# Minibinder swaps against uroporphyrinogen-III synthase from Aliiroseovarius

Target sequence: MSTQKTLVLTRPEQNANQLVTQIKESLGRDVPVVRSPIMKISPTGFWPDLTGVDLVIATSAHAIHGPLDGKPVFCVGVRTADAATLAGGDVRHCALDAASLLVWMETQPDPGTVIYLRGSHVATDIPAALTKLNIAARAAWTYRQDDLPLTDAARKLLEGTRPAILPLYSPRSARLVGQALAKIGESLHVIAISDAVADVWRTETGGSCDVVAEPTGAAMADRIIATLRH

Starting binder sequence: SADYEAIISKVKAAKTDSDKFSELYKFYKANGREALKRLLEIVKEEFGGGGFAAYAAAIASDDDDPSQTNLMIKAITKMLSQ

Predicted structure:
């Protein structure tokens, strides 16, 4: 093996650690890694009073930091449903995505008093959609997402001449990293988890990137491993 | 042990895409990750003829129209990816 590439990881530390472990096990060696999380997710410290609430809606596991006290819960995604169950919620529906949940709710009886647990950045306007269904829901901001700058080490590596691999897992990450760079390093290999992520990267930087065959963490990990073996 | 025929029938009978996903989630929680992987293999084999060609055709028809085969494959794949 003649080419040594550094893996630049911009996702939250916990997810980055899992990936690094998986890569080391597959390759049978340590891999140079530079960590520069571009987003921090933290609780706001607020947890709502659920007295009188008939239904809780949660679209992210990050939103669930307090007791759900046996309340009925509608969730988006398996991680959210698992978190709601661990918090003592009665998960009655687990939808694939917010759009599916909202369409499904059109067929359901009036849920009564609803609380929607949310963060600072949401992809779907749940309150507006609930209003269209004549559902009056309170929103509770229970977590926030704060942008972080690239570390100096990561920026220098991504802009420099040394071989580097940059996996990108979300359109927001592609935009934040792309906007933070003055130029794209000559030996930078960018791998996008999807066409949507790749489109954002190309728009922000004019740089090229590869797209994995399937939009999964497993496919991304396989692609990273294959690239590191070269 | 998991009853794969029962879950396939439940998902087919479910009225909405969200009900289908929610039934698959219940199956996953009751039977574990390995049963979910096995279910994926069965669904690919029964509905798509199995193998890469069937899987590729399901992905290539990305029109978001509710195909029972495409919806089950997408949902199970997403559950396994976490």
């Amino acid at each position: 093996m003649s080419t040594q590439k550094t893996l630049v990881l911009t996702r939250p530390e916990q997810n980055a650690n899992q990936l690094v472990t998986q890569i080391k096990e597959s390759l049978g060696r340590d891999v140079p890694v530079v960590r520069s999380p571009i987003m921090k997710i933290s609780p706001t410290g607020f947890w709502p009073d659920l007295t009188g609430v008939d239904l809780v809606i949660a679209t992210s596991a990050h939103a669930i930091h307090g007791p759900l006290d046996g309340k009925p819960v509608f969730c988006v995604g398996v991680r959210t449903a698992d978190a709601a169950t661990l918090a003592g919620g009665d998960v009655r529906h687990c939808a694939l995505d917010a759009a599916s949940l909202l369409v499904w709710m059109e067929t359901q009886p009036d849920p009564g008093t609803v609380i929607y647990l949310r963060g600072s950045h949401v992809a779907t306007d749940i309150p507006a959609a609930l209003t269209k269904l004549n559902i009056a829901a309170r929103a509770a901001w229970t977590y926030r997402q704060d942008d972080l700058p690239l570390t100096d080490a990561a920026r220098k590596l991504l802009e420099g001449t040394r071989p580097a691999i940059l996996p990108l897992y979300s359109p927001r990450s592609a935009r934040l990293v792309g906007q933070a760079l003055a130029k794209i390093g000559e030996s930078l290999h960018v791998i996008a988890i999807s066409d949507a992520v790749a489109d954002v990267w190309r728009t922000e930087t004019g740089g090229s990137c590869d797209v994995v065959a399937e939009p999964t963490g497993a496919a991304m990990a396989d692609r990273i491993i294959a690239t590191l073996r070269h | 042990s998991a009853d794969y025929e029962a879950i396939i029938s439940k998902v087919k009978a479910a009225k909405t895409d969200s009900d289908k996903f929610s039934e698959l989630y219940k199956f996953y929680k009751a039977n574990g990750r390995e049963a979910l992987k096995r279910l994926l293999e069965i669904v690919k084999e029964e509905f798509g003829g199995g193998g890469f060609a069937a899987y590729a055709a399901a992905i290539a028809s990305d029109d978001d129209d509710p195909s029972q085969t495409n919806l089950m494959i997408k949902a199970i794949t997403k559950m396994l990816s976490q």

All structures and binding outcomes described here were predicted by computation, and none came from an experiment.

## Helix 2 of the binder

Trial 1 changed Ser22 to Leu, which was predicted to diminish binding. The serine had rested against the target's His93 and hydrogen-bonded to the backbone of Cys94 through both its own backbone and its hydroxyl. The variant could not be placed reliably on the target. Leucine lacks the hydroxyl and was probably too bulky for such a close approach.

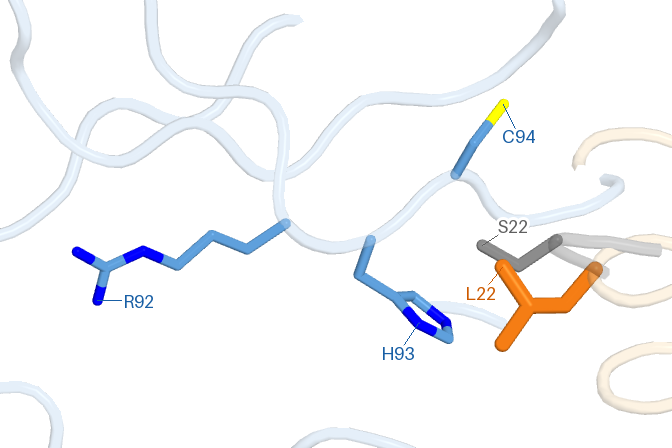
Binder Ser22 to Leu beside target Arg92, His93 and Cys94, with the old side chain gray, the new one orange and target residues blue. The close-ups each come from a single predicted structure, whose polar contacts are dashed; a bond that most other predictions lack is treated as absent in the text.

In trial 2, Asp19 to Glu left predicted binding about the same. The longer side chain kept the hydrogen bond to the target's Trp104 and added packing against it, while the binder shifted. Either acid apparently suited this position, and the swap was not retained.

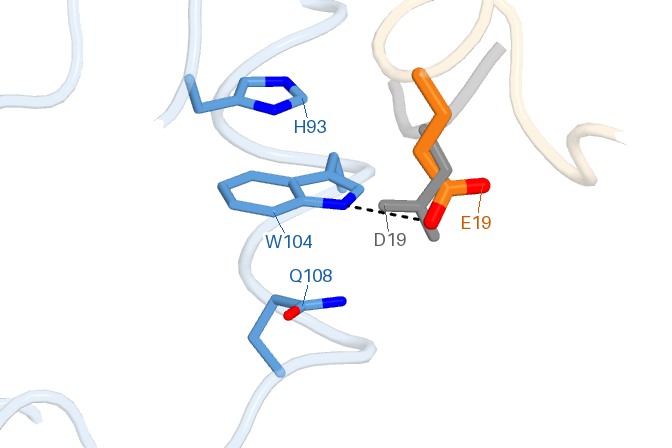
Binder Asp19 to Glu near target His93, Trp104 and Gln108.

Tyr28 to Phe, in trial 3, made no appreciable difference to the calculation. Both rings lay against the target's Val78, suggesting that the hydroxyl contributed little to this nonpolar contact. The starting sequence remained the best design so far.

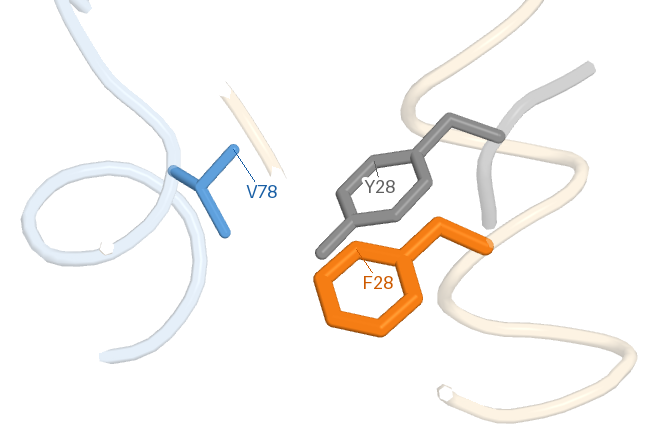
Binder Tyr28 to Phe beside target Val78.

## Helix 2 with the loop and the C-terminal end

Trial 4 combined Ser18 to His, Phe21 to Asp and Gln82 to Lys, and was disfavored by the calculation. No dependable complex emerged. Ser18 had hydrogen-bonded to the target's His93 and nestled against Ser100 and Trp104, Phe21 had covered Cys94, Ala95 and Leu96, and the terminal Gln82 had met Val78 and Arg79. A charge on the nonpolar patch under Phe21 was plausibly costly, although the swaps were not separated.

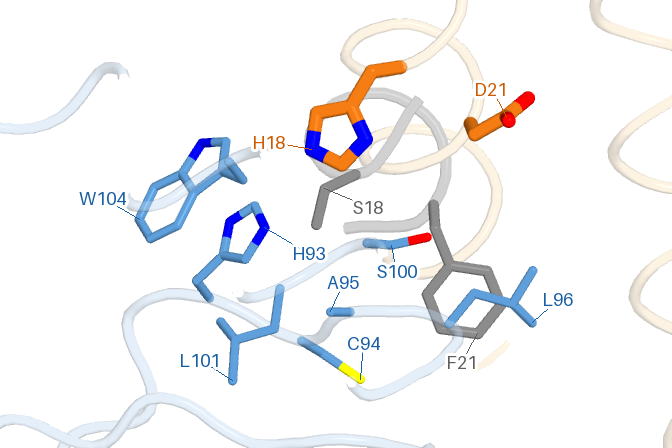
Binder Ser18 to His and Phe21 to Asp, overlaid on the earlier complex near target His93, Cys94, Leu96 and Trp104.

With Ser18 to Ala, Lys78 to Phe and Met79 to Gln, trial 5 came out behind in the prediction. Alanine could not supply Ser18's hydrogen bond to the target's His93. In helix 4, Lys78 had leaned on the target's Leu96 and Met79 on Val78, a nonpolar contact to which glutamine may be less suited. The variant's position was too uncertain to reveal new contacts.

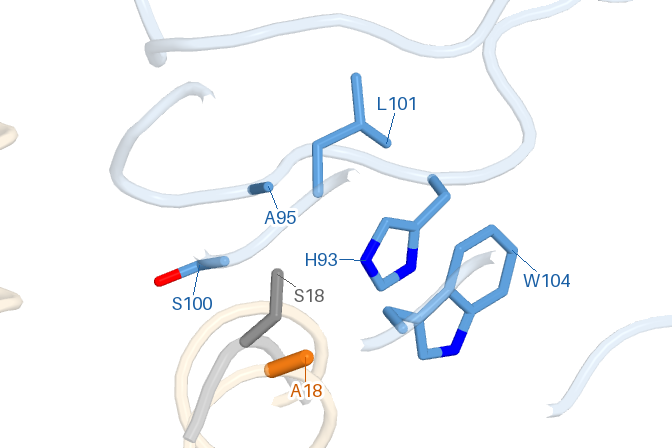
Binder Ser18 to Ala near target His93, Ser100 and Trp104.

Trial 6 made the swaps Ser18 to Lys, Asp19 to Asn, Tyr25 to Gln and Lys78 to Phe, and the modelled interface deteriorated, leaving no clear binding arrangement. Tyr25 had packed against the target's Val78, Ala81 and Cys94 while hydrogen-bonding to Asp82. Glutamine could hardly replace that ring, and lysine may have crowded the space Ser18 occupied, but neither explanation was tested alone.

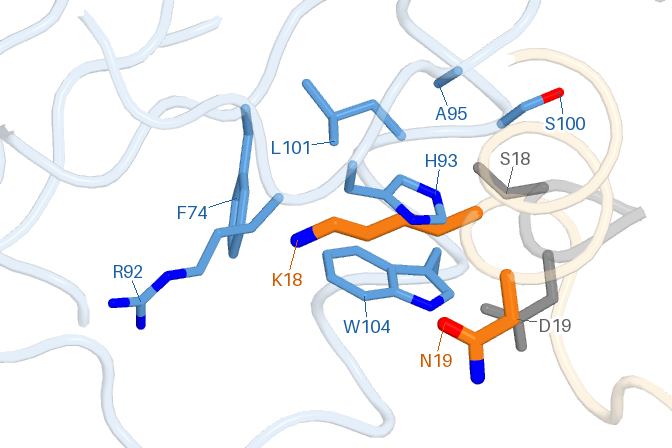
Binder Ser18 to Lys and Asp19 to Asn, overlaid on the earlier complex near target His93, Ser100 and Trp104.

In trial 7, Ser18 to Arg, Asp19 to Leu, Tyr55 to His and Lys78 to Glu were together predicted to diminish binding. Again, the binder had no reliable placement. Leucine could not reproduce Asp19's hydrogen bond to the target's Trp104, and arginine was far larger than Ser18. Tyr55, in the loop preceding helix 4, had held no lasting target contact.

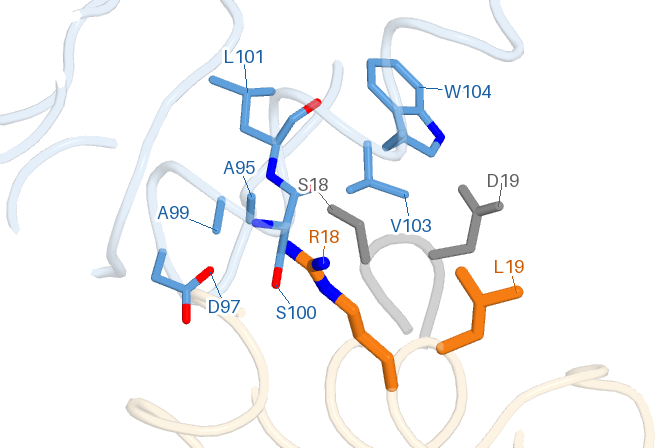
Binder Ser18 to Arg and Asp19 to Leu, overlaid on the earlier complex near target Ser100, Val103 and Trp104.

The calculation disfavored trial 8, which comprised Phe21 to Lys, Ser22 to Ala, Lys29 to Leu and Tyr55 to Phe. The swaps removed the ring over the target's Cys94 to Leu96, the hydroxyl bonded to Cys94 and the charge that had formed a salt bridge with Asp82. Any of these losses might explain why no convincing complex was found.

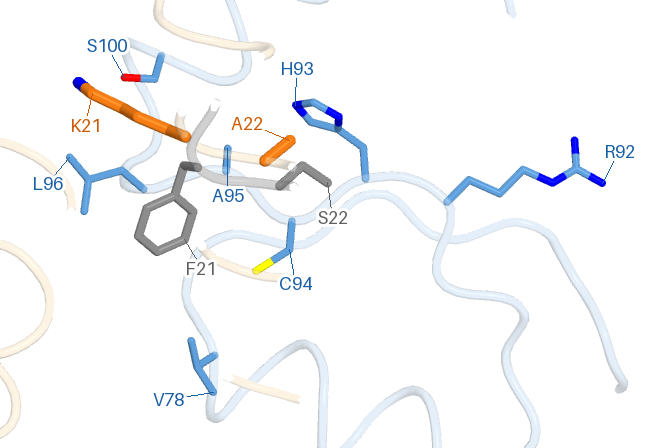
Binder Phe21 to Lys and Ser22 to Ala, overlaid on the earlier complex near target His93, Cys94, Ala95 and Leu96.

## The loop and helix 4

Trial 9 changed Asp62 to Glu in the loop, and the modelled interface improved, making this the best design so far. Neither acid held a steady target contact, so the effect was probably indirect. The binder shifted: Pro66 met the target's Arg79, Thr69 met Val78, and Asn70 hydrogen-bonded to the Val78 backbone, while binder Lys78 left Leu96.

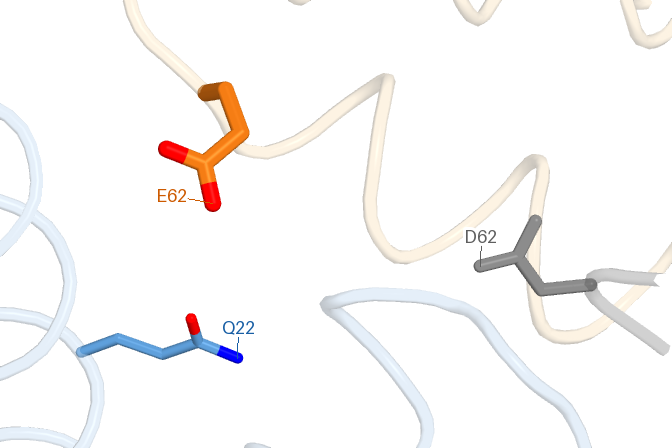
Binder Asp62 to Glu, with the old binder overlaid on the new complex and target Gln22 drawn.

Added to that design in trial 10, Ala58 to Ser came out behind in the prediction. This loop position had no stable target contact with either residue. The binder moved, losing the new contacts of Pro66, Thr69 and Asn70, while its Lys78, Met79 and Gln82 returned to the target's Leu96, Val78 and Arg79, respectively. The swap appeared to undo the preceding rearrangement and was dropped.

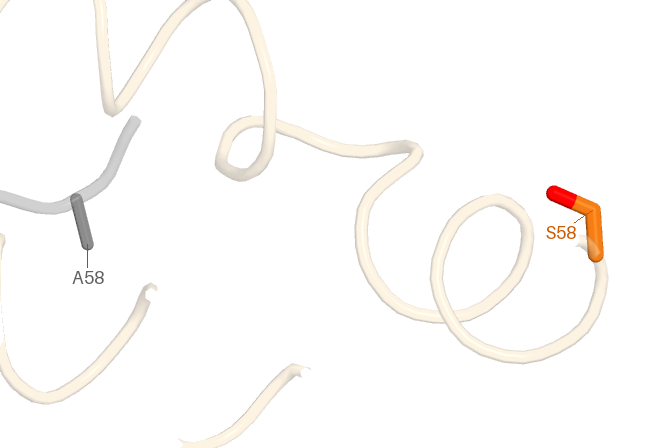
Binder Ala58 to Ser, with the old binder overlaid on the new complex and no target residue close enough to draw.

Thr69 to Gln, in trial 11, was predicted to diminish binding sharply. The threonine, in helix 4, had sat against the target's Val78, and the variant could not be positioned with confidence. A short, branched side chain presumably fitted beside the valine better than a long, polar one.

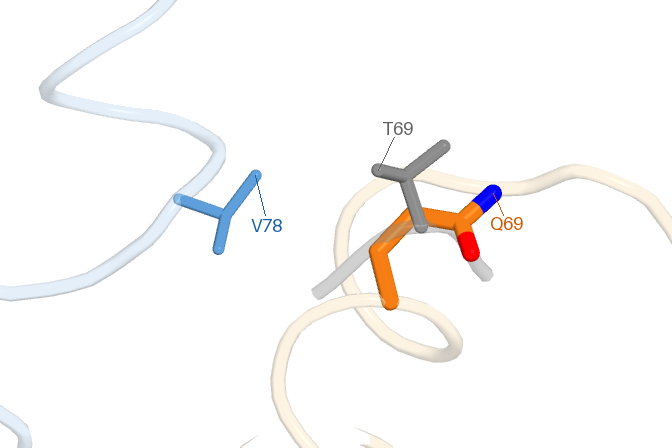
Binder Thr69 to Gln beside target Val78.

Trial 12 combined Asp19 to Tyr, Lys74 to Leu and Lys78 to Trp, and the modelled interface deteriorated severely. Asp19 had hydrogen-bonded to the target's Trp104 and Lys74 had lain along Leu96, whereas Lys78 no longer had a steady partner. Without a trustworthy structure, the loss could not be traced to any one of the more hydrophobic replacements.

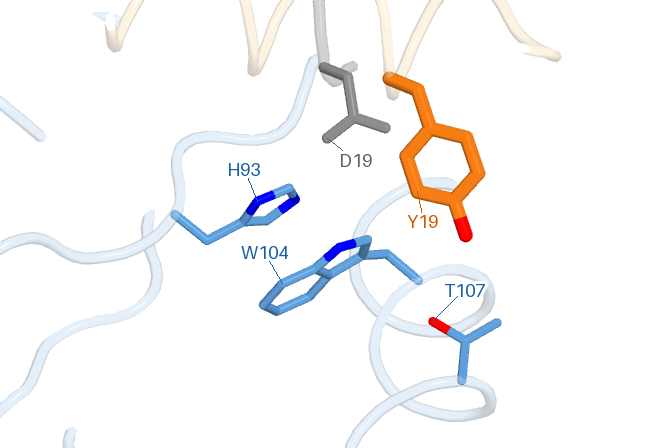
Binder Asp19 to Tyr near target His93, Trp104 and Thr107.

In trial 13, Tyr25 to Phe, Gly51 to Tyr and Asn70 to Pro were strongly disfavored by the calculation, which found no secure placement. The swaps removed the groups through which Tyr25 had bonded to the target's Asp82 and Asn70 to the Val78 backbone. Proline may also have distorted helix 4, and tyrosine added bulk where Gly51 had only grazed the target's Glu214.

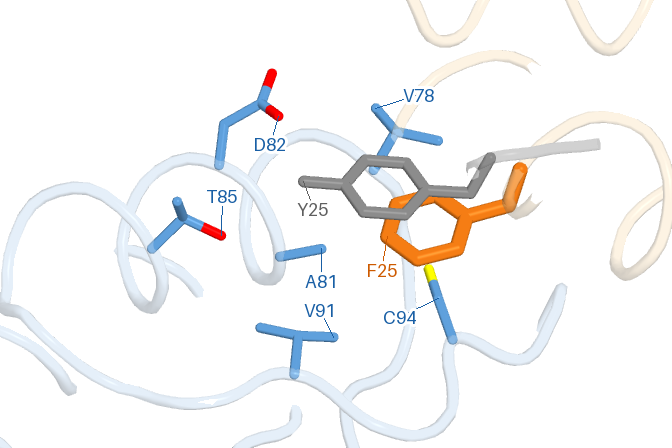
Binder Tyr25 to Phe near target Val78, Ala81, Asp82 and Cys94.

Trial 14 introduced Pro66 to Asp, Leu71 to Glu and Met72 to Asp, which were predicted to boost binding greatly and gave the new best design so far. The binder shifted, and where Pro66 had touched the target's Arg79, Asp66 formed a salt bridge with Arg11 and a hydrogen bond with Asn15. Unlike Leu71, Glu71 engaged the target, packing against Thr216 and bonding to the backbone of Gly217 and Ala218. Position 72 stayed without a steady partner, while binder Asp65 gained backbone hydrogen bonds from the target's Val78 and Arg79. Acids plausibly suited these arginines and the backbone amides at the start of a target helix, though no swap was isolated.

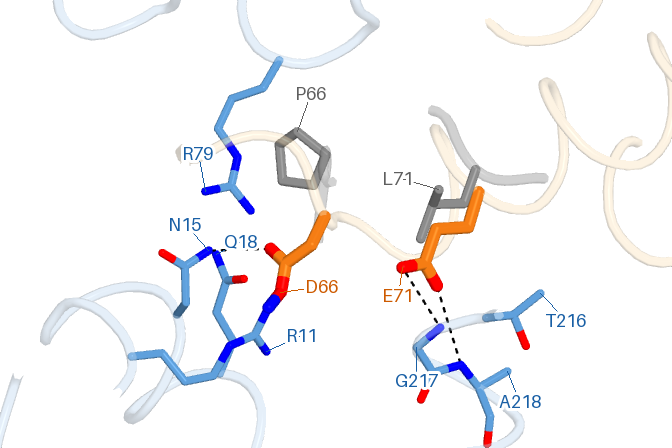
Binder Pro66 to Asp and Leu71 to Glu near target Arg11, Asn15, Arg79 and Thr216 to Ala218, with the old binder overlaid on the new complex.

Trial 15 repeated Ala58 to Ser on this design, where it came out ahead in the prediction and was kept. The serine only brushed the target's Pro215, but binder Ile59 gained packing against Tyr169 and Ile193, and the Glu62 backbone bonded to Arg11. The contrast with trial 10 suggested that the swap acted through the loop's arrangement and depended on the surrounding sequence.

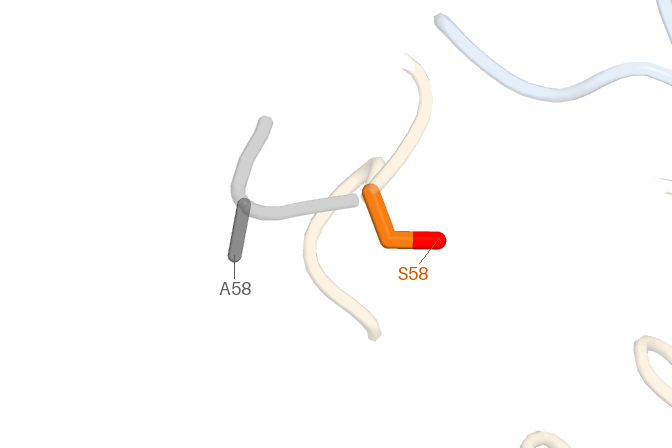
Binder Ala58 to Ser, with the old binder overlaid on the new complex and no target residue within drawing range.

## Helix 2, the loop and helix 4 together

In trial 16, Asp19 to Glu, Ala56 to Ser, Lys78 to Tyr and Ser81 to Ala were favored by the calculation, and all were retained. Position 19 traded its hydrogen bond to the target's Trp104 for packing, Tyr78 lightly touched Leu96 and Thr216, and positions 56 and 81 still lacked stable contacts. The binder's Asp64 backbone gained a hydrogen bond to Arg11. These modest changes did not identify which swap helped, and Asp19 to Glu alone had been neutral in the starting design.

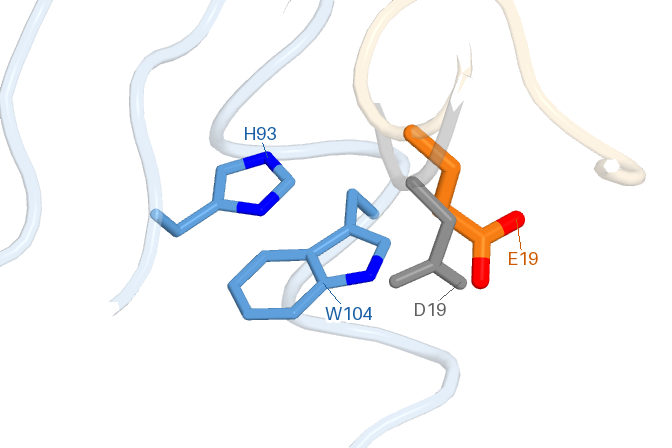
Binder Asp19 to Glu near target His93 and Trp104.

## The whole interface

The design from trial 16 was the best overall. It came out far ahead of the start in the prediction, with a confidently modelled interface.

Final binder sequence: SADYEAIISKVKAAKTDSEKFSELYKFYKANGREALKRLLEIVKEEFGGGGFAAYSASIASEDDDDSQTNEDIKAITYMLAQ

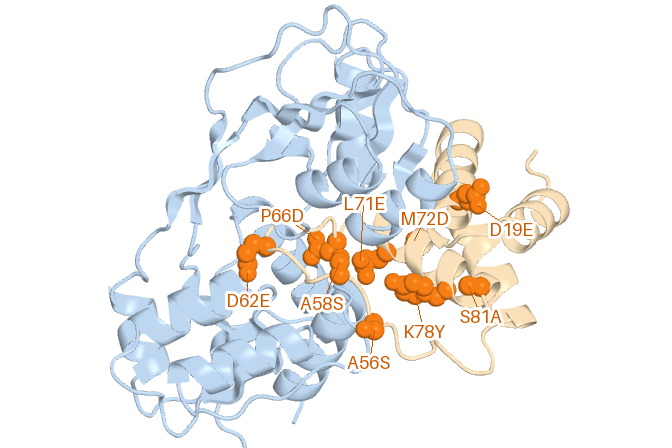
The final complex, with the target pale blue, the binder pale orange and side chains that differ from the start shown as orange spheres.

On helix 2, the predictions favored keeping small hydroxyl side chains at Ser18 and Ser22, bonded to the target's His93 and Cys94. Phe21 and Tyr25 supplied aromatic cover for Val78, Ala81 and Cys94 to Leu96, and Tyr25 and Lys29 paired with the target's Asp82. Position 19 accepted either acid beside Trp104, and position 28 either Tyr or Phe in the starting design.

In the loop and helix 4, the predictions favored acidic residues. In the final model, binder Asp65 and Asp66 formed salt bridges with the target's Arg79 and Arg11, respectively, Glu62 bonded to Ser170 and Ser173, and Glu71 to the Ala218 backbone. Binder Thr69 and Asn70 held the target's Val78, Lys74 lay against Leu96, Phe52 met Glu214, and Tyr55 bonded to Asp97. Serine at position 58 was favored only after the acidic swaps at 66, 71 and 72.

The clearest swaps to avoid were Ser22 to Leu and Thr69 to Gln, each disfavored on its own. Replacing Ser18, putting a charge at Phe21, changing Tyr25 or placing proline at 70 was disfavored only in combinations, so the predictions argued less firmly against each of those individually.